# A minibinder on a Tc1-like transposase DDE domain

The starting design is a 67-residue minibinder with three helices and a C-terminal strand. Its target is a Tc1-like transposase DDE domain-containing protein from Gammaproteobacteria.

Target sequence: MPAYSHSQRLNVLGFLSRQSKLIYHSTIATITTEVVIDAFDRLVAQKPPDAFAIVVLDNASIHRSAHFQRKRLDWLNQRVHVVYLSPYSPELNLIEILWRKVKYEWLPLTAYESFSSLKDHVHKVLSGYGSEYRITFL

Starting design: DKEAERLMDKLADAVLNGDTEKAAKYAAKFILYRNGEDYDDEEALKAEIAVVKKSFENLEIFIFFHL

A model of the two together, with the target as the first chain:
Amino acid sequence: MPAYSHSQRLNVLGFLSRQSKLIYHSTIATITTEVVIDAFDRLVAQKPPDAFAIVVLDNASIHRSAHFQRKRLDWLNQRVHVVYLSPYSPELNLIEILWRKVKYEWLPLTAYESFSSLKDHVHKVLSGYGSEYRITFL
Amino acid sequence: DKEAERLMDKLADAVLNGDTEKAAKYAAKFILYRNGEDYDDEEALKAEIAVVKKSFENLEIFIFFHL
Repeated sequence: MPAYSHSQRLNVLGFLSRQSKLIYHSTIATITTEVVIDAFDRLVAQKPPDAFAIVVLDNASIHRSAHFQRKRLDWLNQRVHVVYLSPYSPELNLIEILWRKVKYEWLPLTAYESFSSLKDHVHKVLSGYGSEYRITFL
Repeated sequence: DKEAERLMDKLADAVLNGDTEKAAKYAAKFILYRNGEDYDDEEALKAEIAVVKKSFENLEIFIFFHL
């Protein structure tokens, strides 16, 4: 029966700043510690050498592995510091605001007609963040 | 390196609380520490704070997410 014989999920991870910057990565694969580490390594590679970056995370277990903790020391040497937030931190609201804009304002209804269309439209919106698509945070 | 982590924790706290003076101070202390300098030296710290403030827009807060 073909109604849902092929179900795929688009997983998106990334880094959102208050200053109209979004660095993202999407995959149909399960988000593992290795995928997250790769995303952080890309952030470090893109950052100006003399800049500081504070990266705020929740306390998800994927971020607590021994491998991730070893990488945190490497990132610290590159002026990238990981901070874990309490579960009720207002900084986490920025992500919720972003997804509400994506889902209910920026994606057209036609984006939801197929997985391929969803992938294409999500990519178009996220790659245009900071230019065609923007949120001013208070 | 426990001291480097401590200084960066202080920087992060200052930034999250919107305390730009403390943020400049702890960023400067981190730089001096990593250079092997005395970050309690008042003159060295004051000079490094001035340098940091000139490039302060290079401090970013990112919220990591996955969905």

The binder's strand pairs with the target backbone on both sides, at Phe52, Ile54 and Val56 along one edge and Gly14 and Leu16 along the other. Its first two helices lie against the target around Phe52, Leu76 and His81.

All structures here are modelled, and every binding outcome is a prediction drawn from them, not a measurement. Mutations are always in the binder, and each mutant is compared with the parent, the best design so far.

## The strand and its neighbors

Consider R34N, I63M and F65Y. Binder Arg34 hydrogen-bonds to target Asn77, Ile63 rests on target Val56, Glu91 and Ile95, and Phe65 sits among target residues including Val12, Phe15 and Trp99. Relative to the parent, predicted affinity is lowered. Asn34 and Met63 keep their partners, but Tyr65 loses target Val12, Leu13, Phe15 and Trp99 while reaching Leu98. Its hydroxyl may suit this nonpolar site poorly, though the mutations cannot be separated.

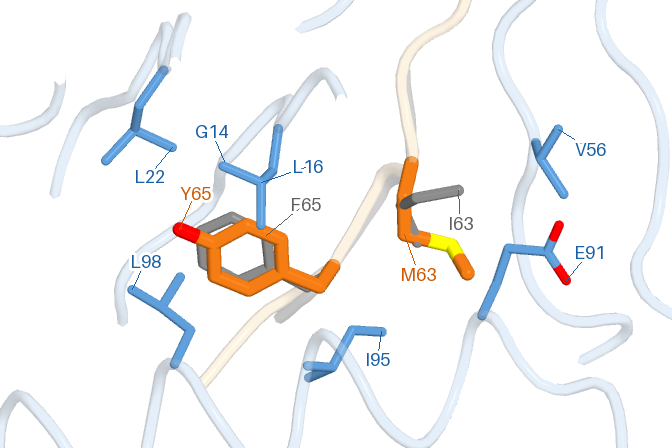
F65Y and I63M near target Leu22, Val56, Ile95 and Leu98, with old side chains gray, new ones orange and target residues blue. Dashes in these pictures mark polar contacts in a single prediction; the text follows the consensus of the predictions, so the two can differ.

F62N replaces a ring that lies against target Phe15, Ser17, Lys21, Ile23, Leu43 and Ala53. The prediction leaves the binder holding the target far less tightly. No reliable pose emerges, probably because a small polar amide cannot fill this largely hydrophobic pocket.

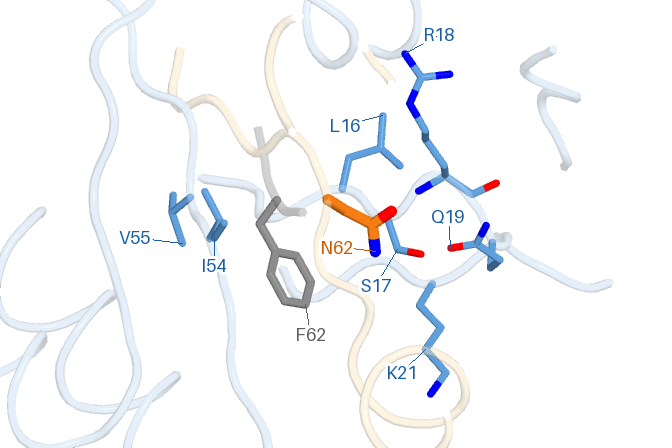
F62N near target Leu16, Ser17, Lys21 and Ile54.

N58I, F62Q and I63A change the same ring, together with Asn58, which touches target Ala51 and Phe52, and Ile63, on target Val56 and Ile95. Against the parent, this mutant likely loses on binding by a wide margin. The model cannot place it with confidence. Another amide at 62 is a plausible cause, but the other mutations may contribute.

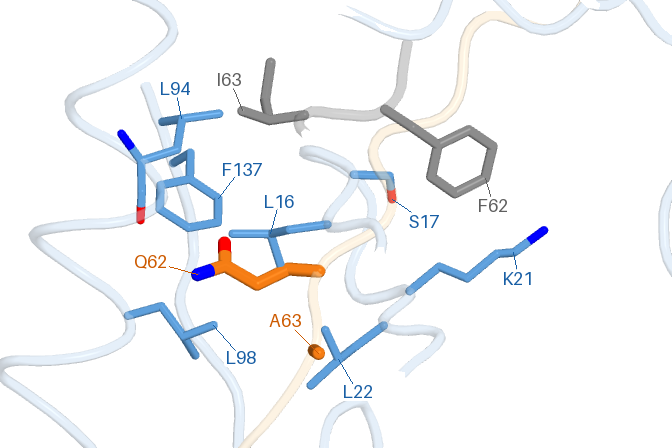
F62Q and I63A, laid onto the parent's pose, near target Leu16, Lys21, Leu22 and Leu94.

F62M again replaces the ring beside target Phe15 and Leu43. With it applied, binding is presumably maintained. Met62 keeps only target Phe15 and Lys21, along with the backbone bonds to Ile54 and Val56. The pocket seems to need nonpolar bulk more than aromaticity.

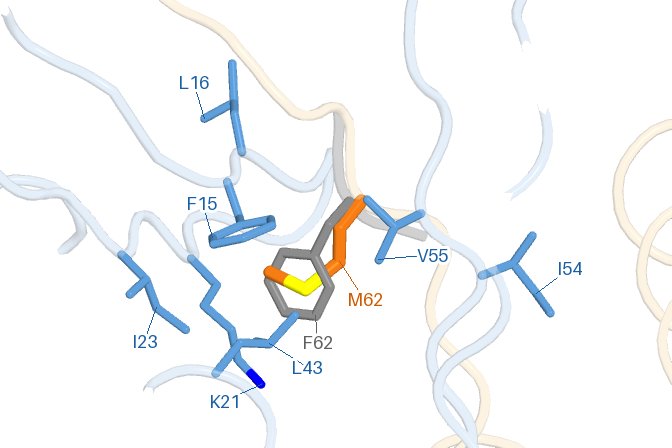
F62M among target Phe15, Lys21, Ile23 and Leu43.

Next come F64I, F65T and H66Y. Binder Phe64 reaches target Leu13, Phe15, Val36, Phe40, Leu57 and His63, Phe65 spans target Val12 to Trp99, and His66 touches target Leu13 and Ile31. For this mutant, predicted affinity declines. Ile64 loses target Val36 and His63, both of which Tyr66 picks up. Thr65 hydrogen-bonds to target Trp99 but gives up much of the ring's packing. The new polar contacts apparently do not repay the lost hydrophobic bulk.

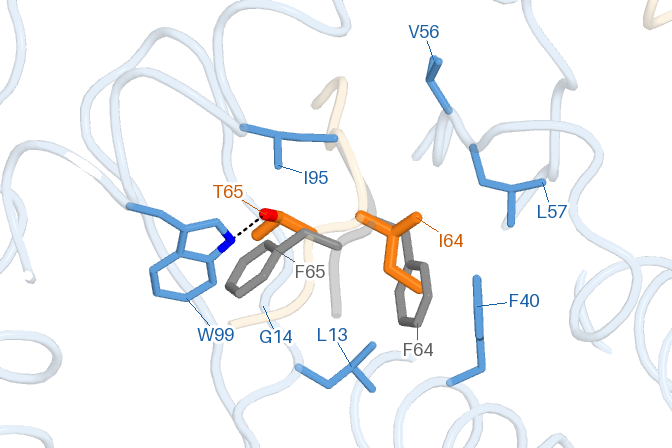
F64I and F65T near target Leu13, Phe40, Leu57, Ile95 and Trp99.

## The approach to the strand and the helical face

Consider N58W, L59Y and I63N. Binder Asn58 and Leu59 meet the target at Ala51 and Phe52, while Ile63 covers target Val56 and Ile95. Computed affinity is sharply lowered. The pose shifts, and both new rings only graze the target. Asn63 hydrogen-bonds to target Glu91 but loses its nonpolar packing. Crowding at the strand's entrance and polarity at 63 could both be responsible.

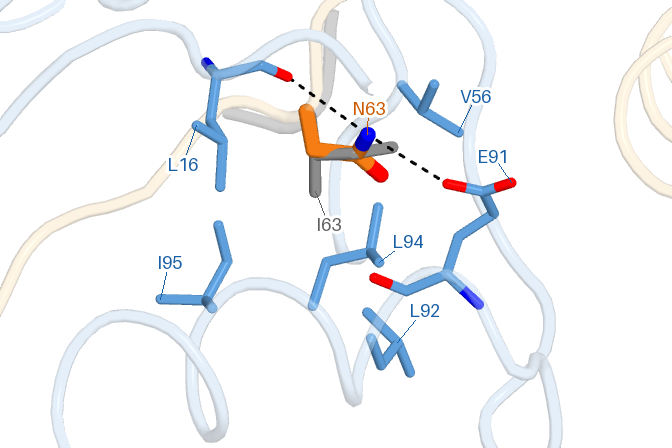
I63N near target Val56, Glu91 and Ile95.

N58S shortens a residue that touches target Ala51 and makes a backbone bond to Phe52. Probably, it leaves the binder holding the target about as tightly. Ser58 keeps the Ala51 contact and loses the backbone bond, which therefore appears dispensable.

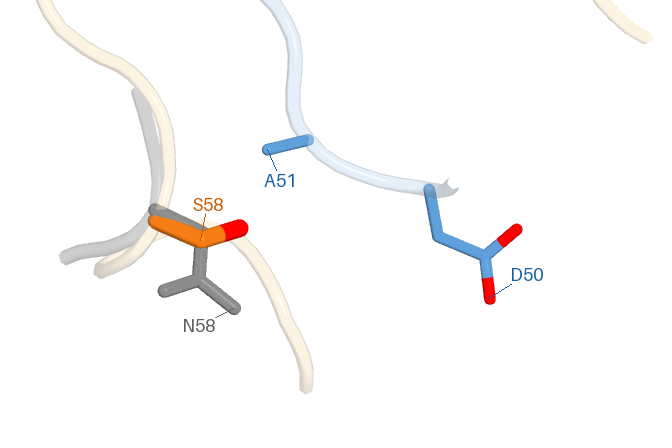
N58S beside target Asp50 and Ala51.

F30Q replaces a ring in the second helix that leans on target Phe52. Against the parent, it likely loses heavily on binding. Gln30 touches target Leu76 instead, and the first helix changes partners, with binder Met8 leaving target Phe52, Arg79 and His81. The ring may support the helical bundle as well as the interface, since the contacts alone hardly explain so large a drop.

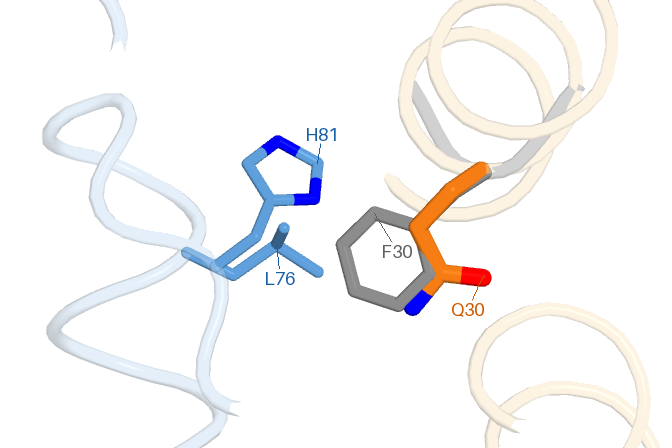
F30Q near target Leu76 and His81, with the old binder laid onto the new pose.

R34A, I61V and L67Q alter Arg34, bonded to target Asn77, Ile61, which only brushes the target, and Leu67, on target Trp99. With these applied, binding is presumably maintained. Ala34 has no lasting contact, Val61 stays marginal, and Gln67 keeps both Trp99 and the backbone bond to target Val12. None of the old side chains seems essential.

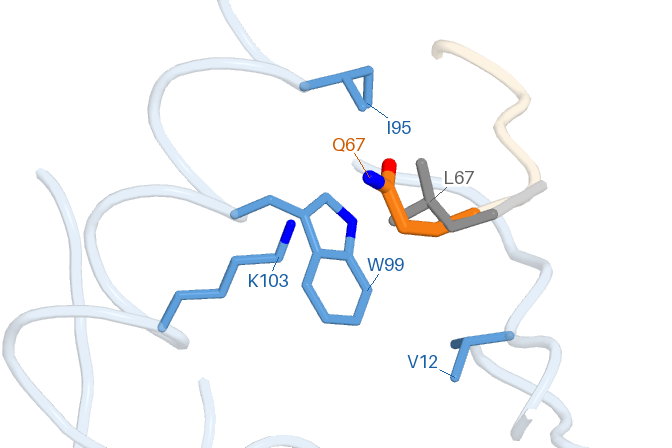
L67Q near target Val12 and Trp99.

M8Q, I31H and I63T replace three nonpolar residues. Met8 touches target Phe52, Leu76, Arg79 and His81, Ile31 touches target Phe52 and Arg79, and Ile63 touches target Val56, Glu91 and Ile95. Predicted affinity declines steeply. Gln8 trades its packing for a hydrogen bond to target Arg72, His31 keeps only Phe52, and Thr63 retains Val56 and Ile95. Burying new polar groups may be costly, but no single mutation can be blamed.

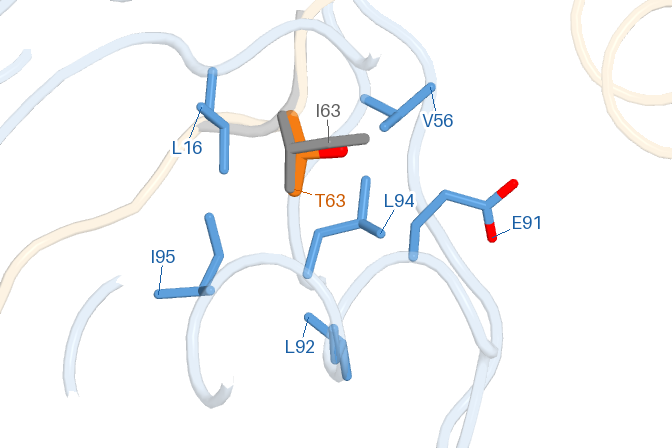
I63T near target Val56, Glu91 and Ile95.

## The middle of the strand and the rim

Consider I63V, which trims a carbon from the side chain facing target Val56, Glu91 and Ile95. Predicted affinity is raised, and this mutant becomes the parent. Val63 keeps Val56 and Ile95 and exchanges Glu91 for Leu92, while binder Met8 moves toward target Arg72 and Leu73. Valine favors strands and may fit more snugly here. It has threonine's shape without the hydroxyl.

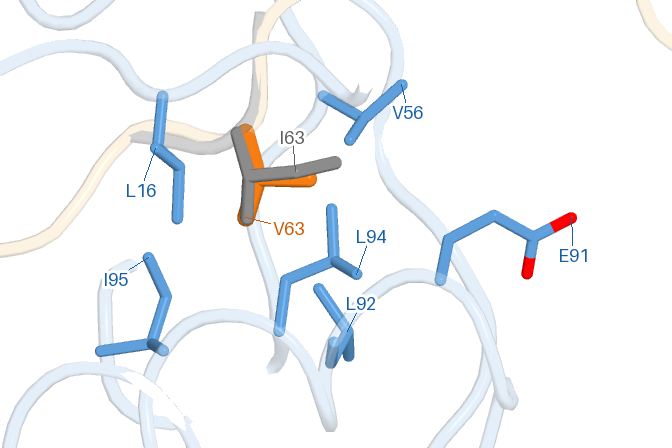
I63V among target Val56, Glu91, Leu92 and Ile95.

E57K reverses the charge of a third-helix residue with no persistent target contact. Probably, it leaves binding about as tight as before. Lys57 finds no partner either, so charge here seems to matter little.

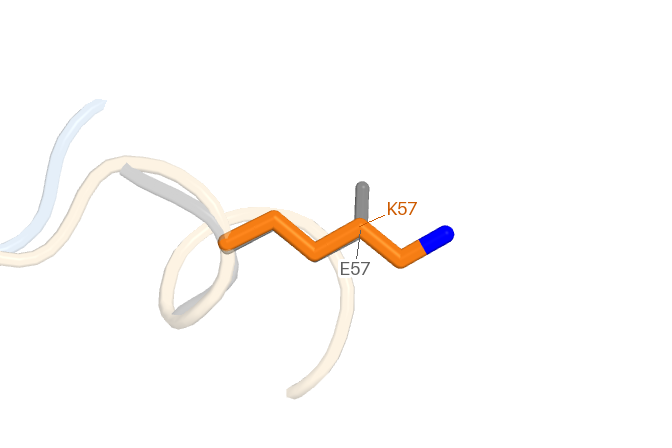
E57K, with no target residue close enough to draw.

A12S, K25L and I31M lie in the first two helices. In this parent, Ala12 skims target His81, Lys25 has no regular partner, and Ile31 skims target Leu76, Asn77 and Arg79. The mutant likely ties on binding. Ser12 hydrogen-bonds to His81, Met31 settles on Leu76 and Asn77, and Leu25 stays clear. The salt bridge from binder Glu48 to target Arg79 disappears, perhaps offsetting the gains.

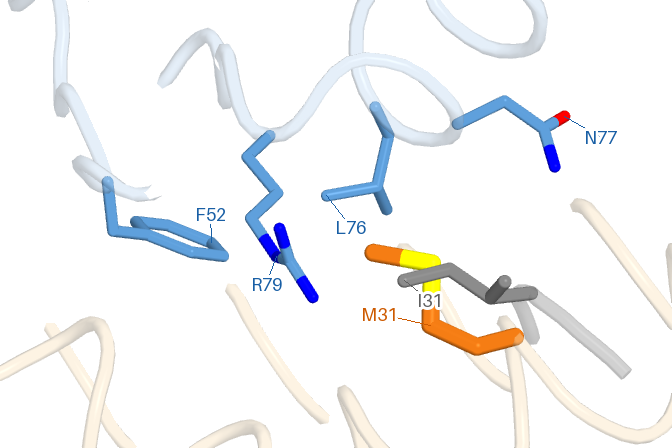
I31M near target Leu76, Asn77 and Arg79.

A27P, F62L and L67F change Ala27, just reaching target Phe52, Phe62, in the target's Phe15 pocket, and Leu67, on target Trp99. With these applied, binding is presumably maintained. Pro27 contacts Phe52 and Phe67 keeps Trp99. Leu62 holds target Phe15, Ser17, Leu43 and Val55, suggesting that leucine, like methionine, supplies enough nonpolar bulk.

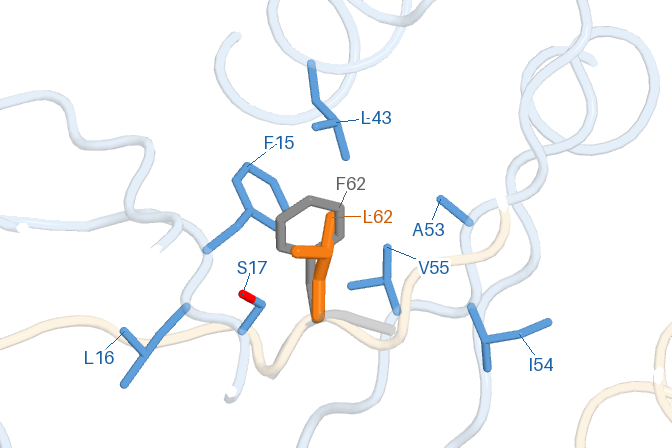
F62L among target Phe15, Ser17, Leu43 and Val55.

## The flanks and the aromatic side chains

M8S, N58R and L67N are spread across the interface. Met8 lies on target Arg72, Leu73 and Leu76, Asn58 on target Ala51, and Leu67 on target Trp99. Predicted affinity improves, and the mutant becomes the parent, still carrying I63V. Ser8 hydrogen-bonds to Arg72. Arg58 forms a salt bridge with target Asp50 and reaches Pro48. Asn67 leaves Trp99 for target Met1 and Asn11, and bonds to the backbone of Leu10 and Val12. Polar groups plausibly suit these edges, though credit cannot be divided. Gln8 also reached Arg72 in a much poorer mutant, so that bond guarantees nothing.

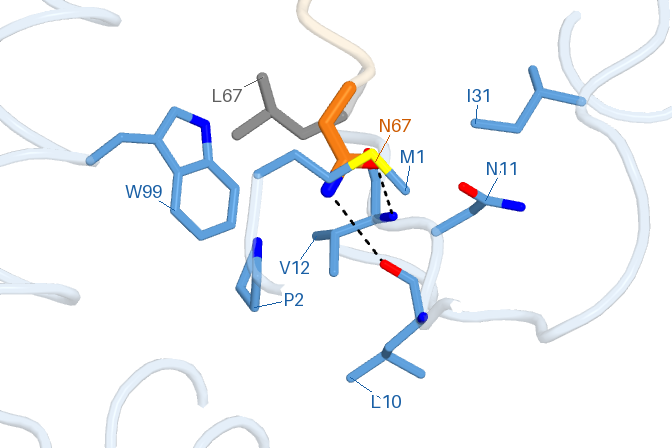
L67N near target Met1, Leu10, Asn11 and Val12.

Consider A27L, S55E and F62N. Ala27 lightly meets target Phe52, Ser55 touches target Ala51, and Phe62 fills the pocket at target Phe15. Computed affinity is greatly lowered. No dependable pose is found. F62N did this alone in the starting design, so it is the likeliest cause.

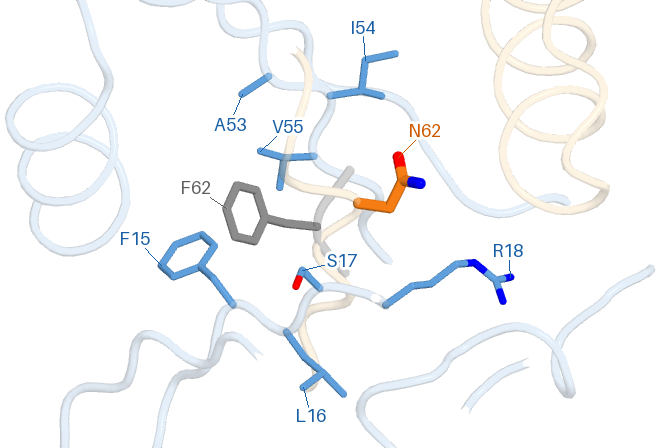
F62N near target Phe15, Ser17, Ala53 and Val55.

A12Q, F62L and F65I alter Ala12, whose backbone bonds to target His81, and the rings beside target Leu43 and Trp99. Probably, they leave the binder holding the target less tightly. Gln12 reaches target Val83 and Tyr84, Leu62 sits as it did earlier, and Ile65 loses target Val12, Leu13, Phe15 and Leu98. Because Leu62 was tolerated before, suspicion falls on Ile65, although Gln12 is not excluded.

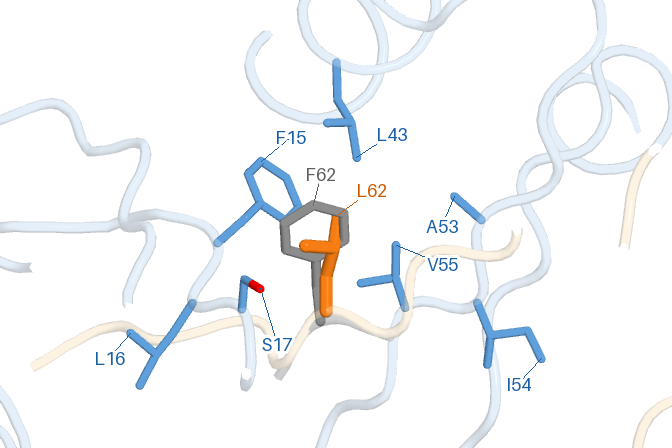
F62L near target Phe15, Ser17, Leu43 and Val55.

F64T replaces the ring against target Leu13, Phe15, Val36, Phe40 and Leu57. Against the parent, it likely loses badly on binding. Thr64 adds a hydrogen bond to the backbone of target Val56 but no longer reaches Leu13, Val36 or Phe40. It probably leaves a hydrophobic cavity underfilled.

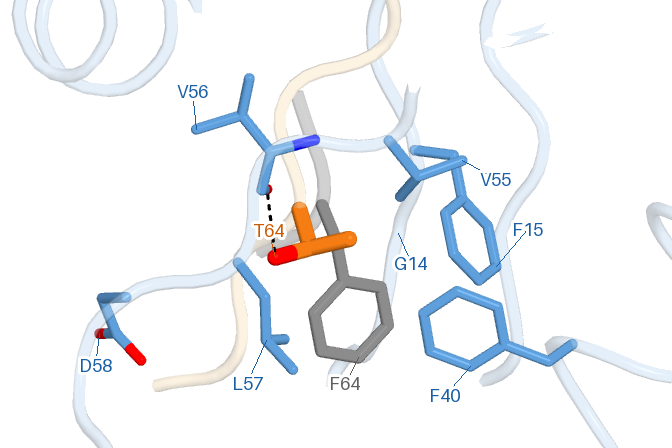
F64T near target Phe15, Phe40, Val56 and Leu57.

## What the target wants

The best design carries M8S, N58R, I63V and L67N. It is predicted to bind far better than the start, with a confidently modelled interface.

Final design: DKEAERLSDKLADAVLNGDTEKAAKYAAKFILYRNGEDYDDEEALKAEIAVVKKSFERLEIFVFFHN

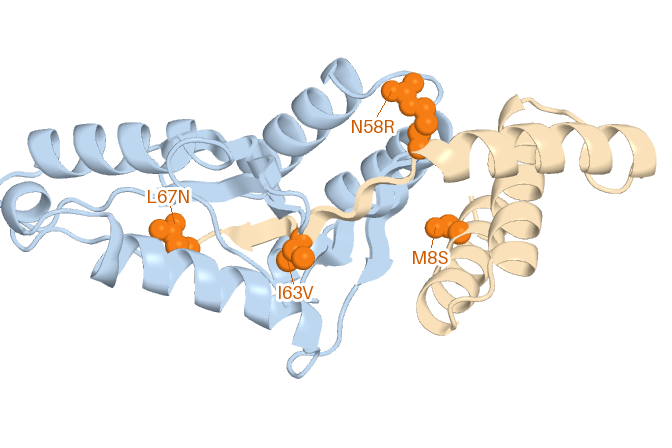
The whole final complex, with the target pale blue, the binder pale orange and side chains that differ from the start as orange spheres.

The predictions favor a strand paired with the target backbone on both sides, with binder positions 62 to 65 carrying the interface. Position 62 needs a sizeable nonpolar side chain: phenylalanine, methionine or probably leucine. Valine does best of those tried at 63. Phenylalanine is favored at 64 and at 65, although 65 was only changed alongside other positions. In the helices, the predictions favor keeping Phe30.

At the edges, they favor Ser8, Arg58 and Asn67 as a set, facing target Arg72, Asp50 and the backbone near Val12. Binder positions 25, 34, 57 and 61 appear permissive. The main thing to avoid is a small or polar residue at 30 or in the strand's hydrophobic sites, where even a new hydrogen bond does not appear to make up for lost packing.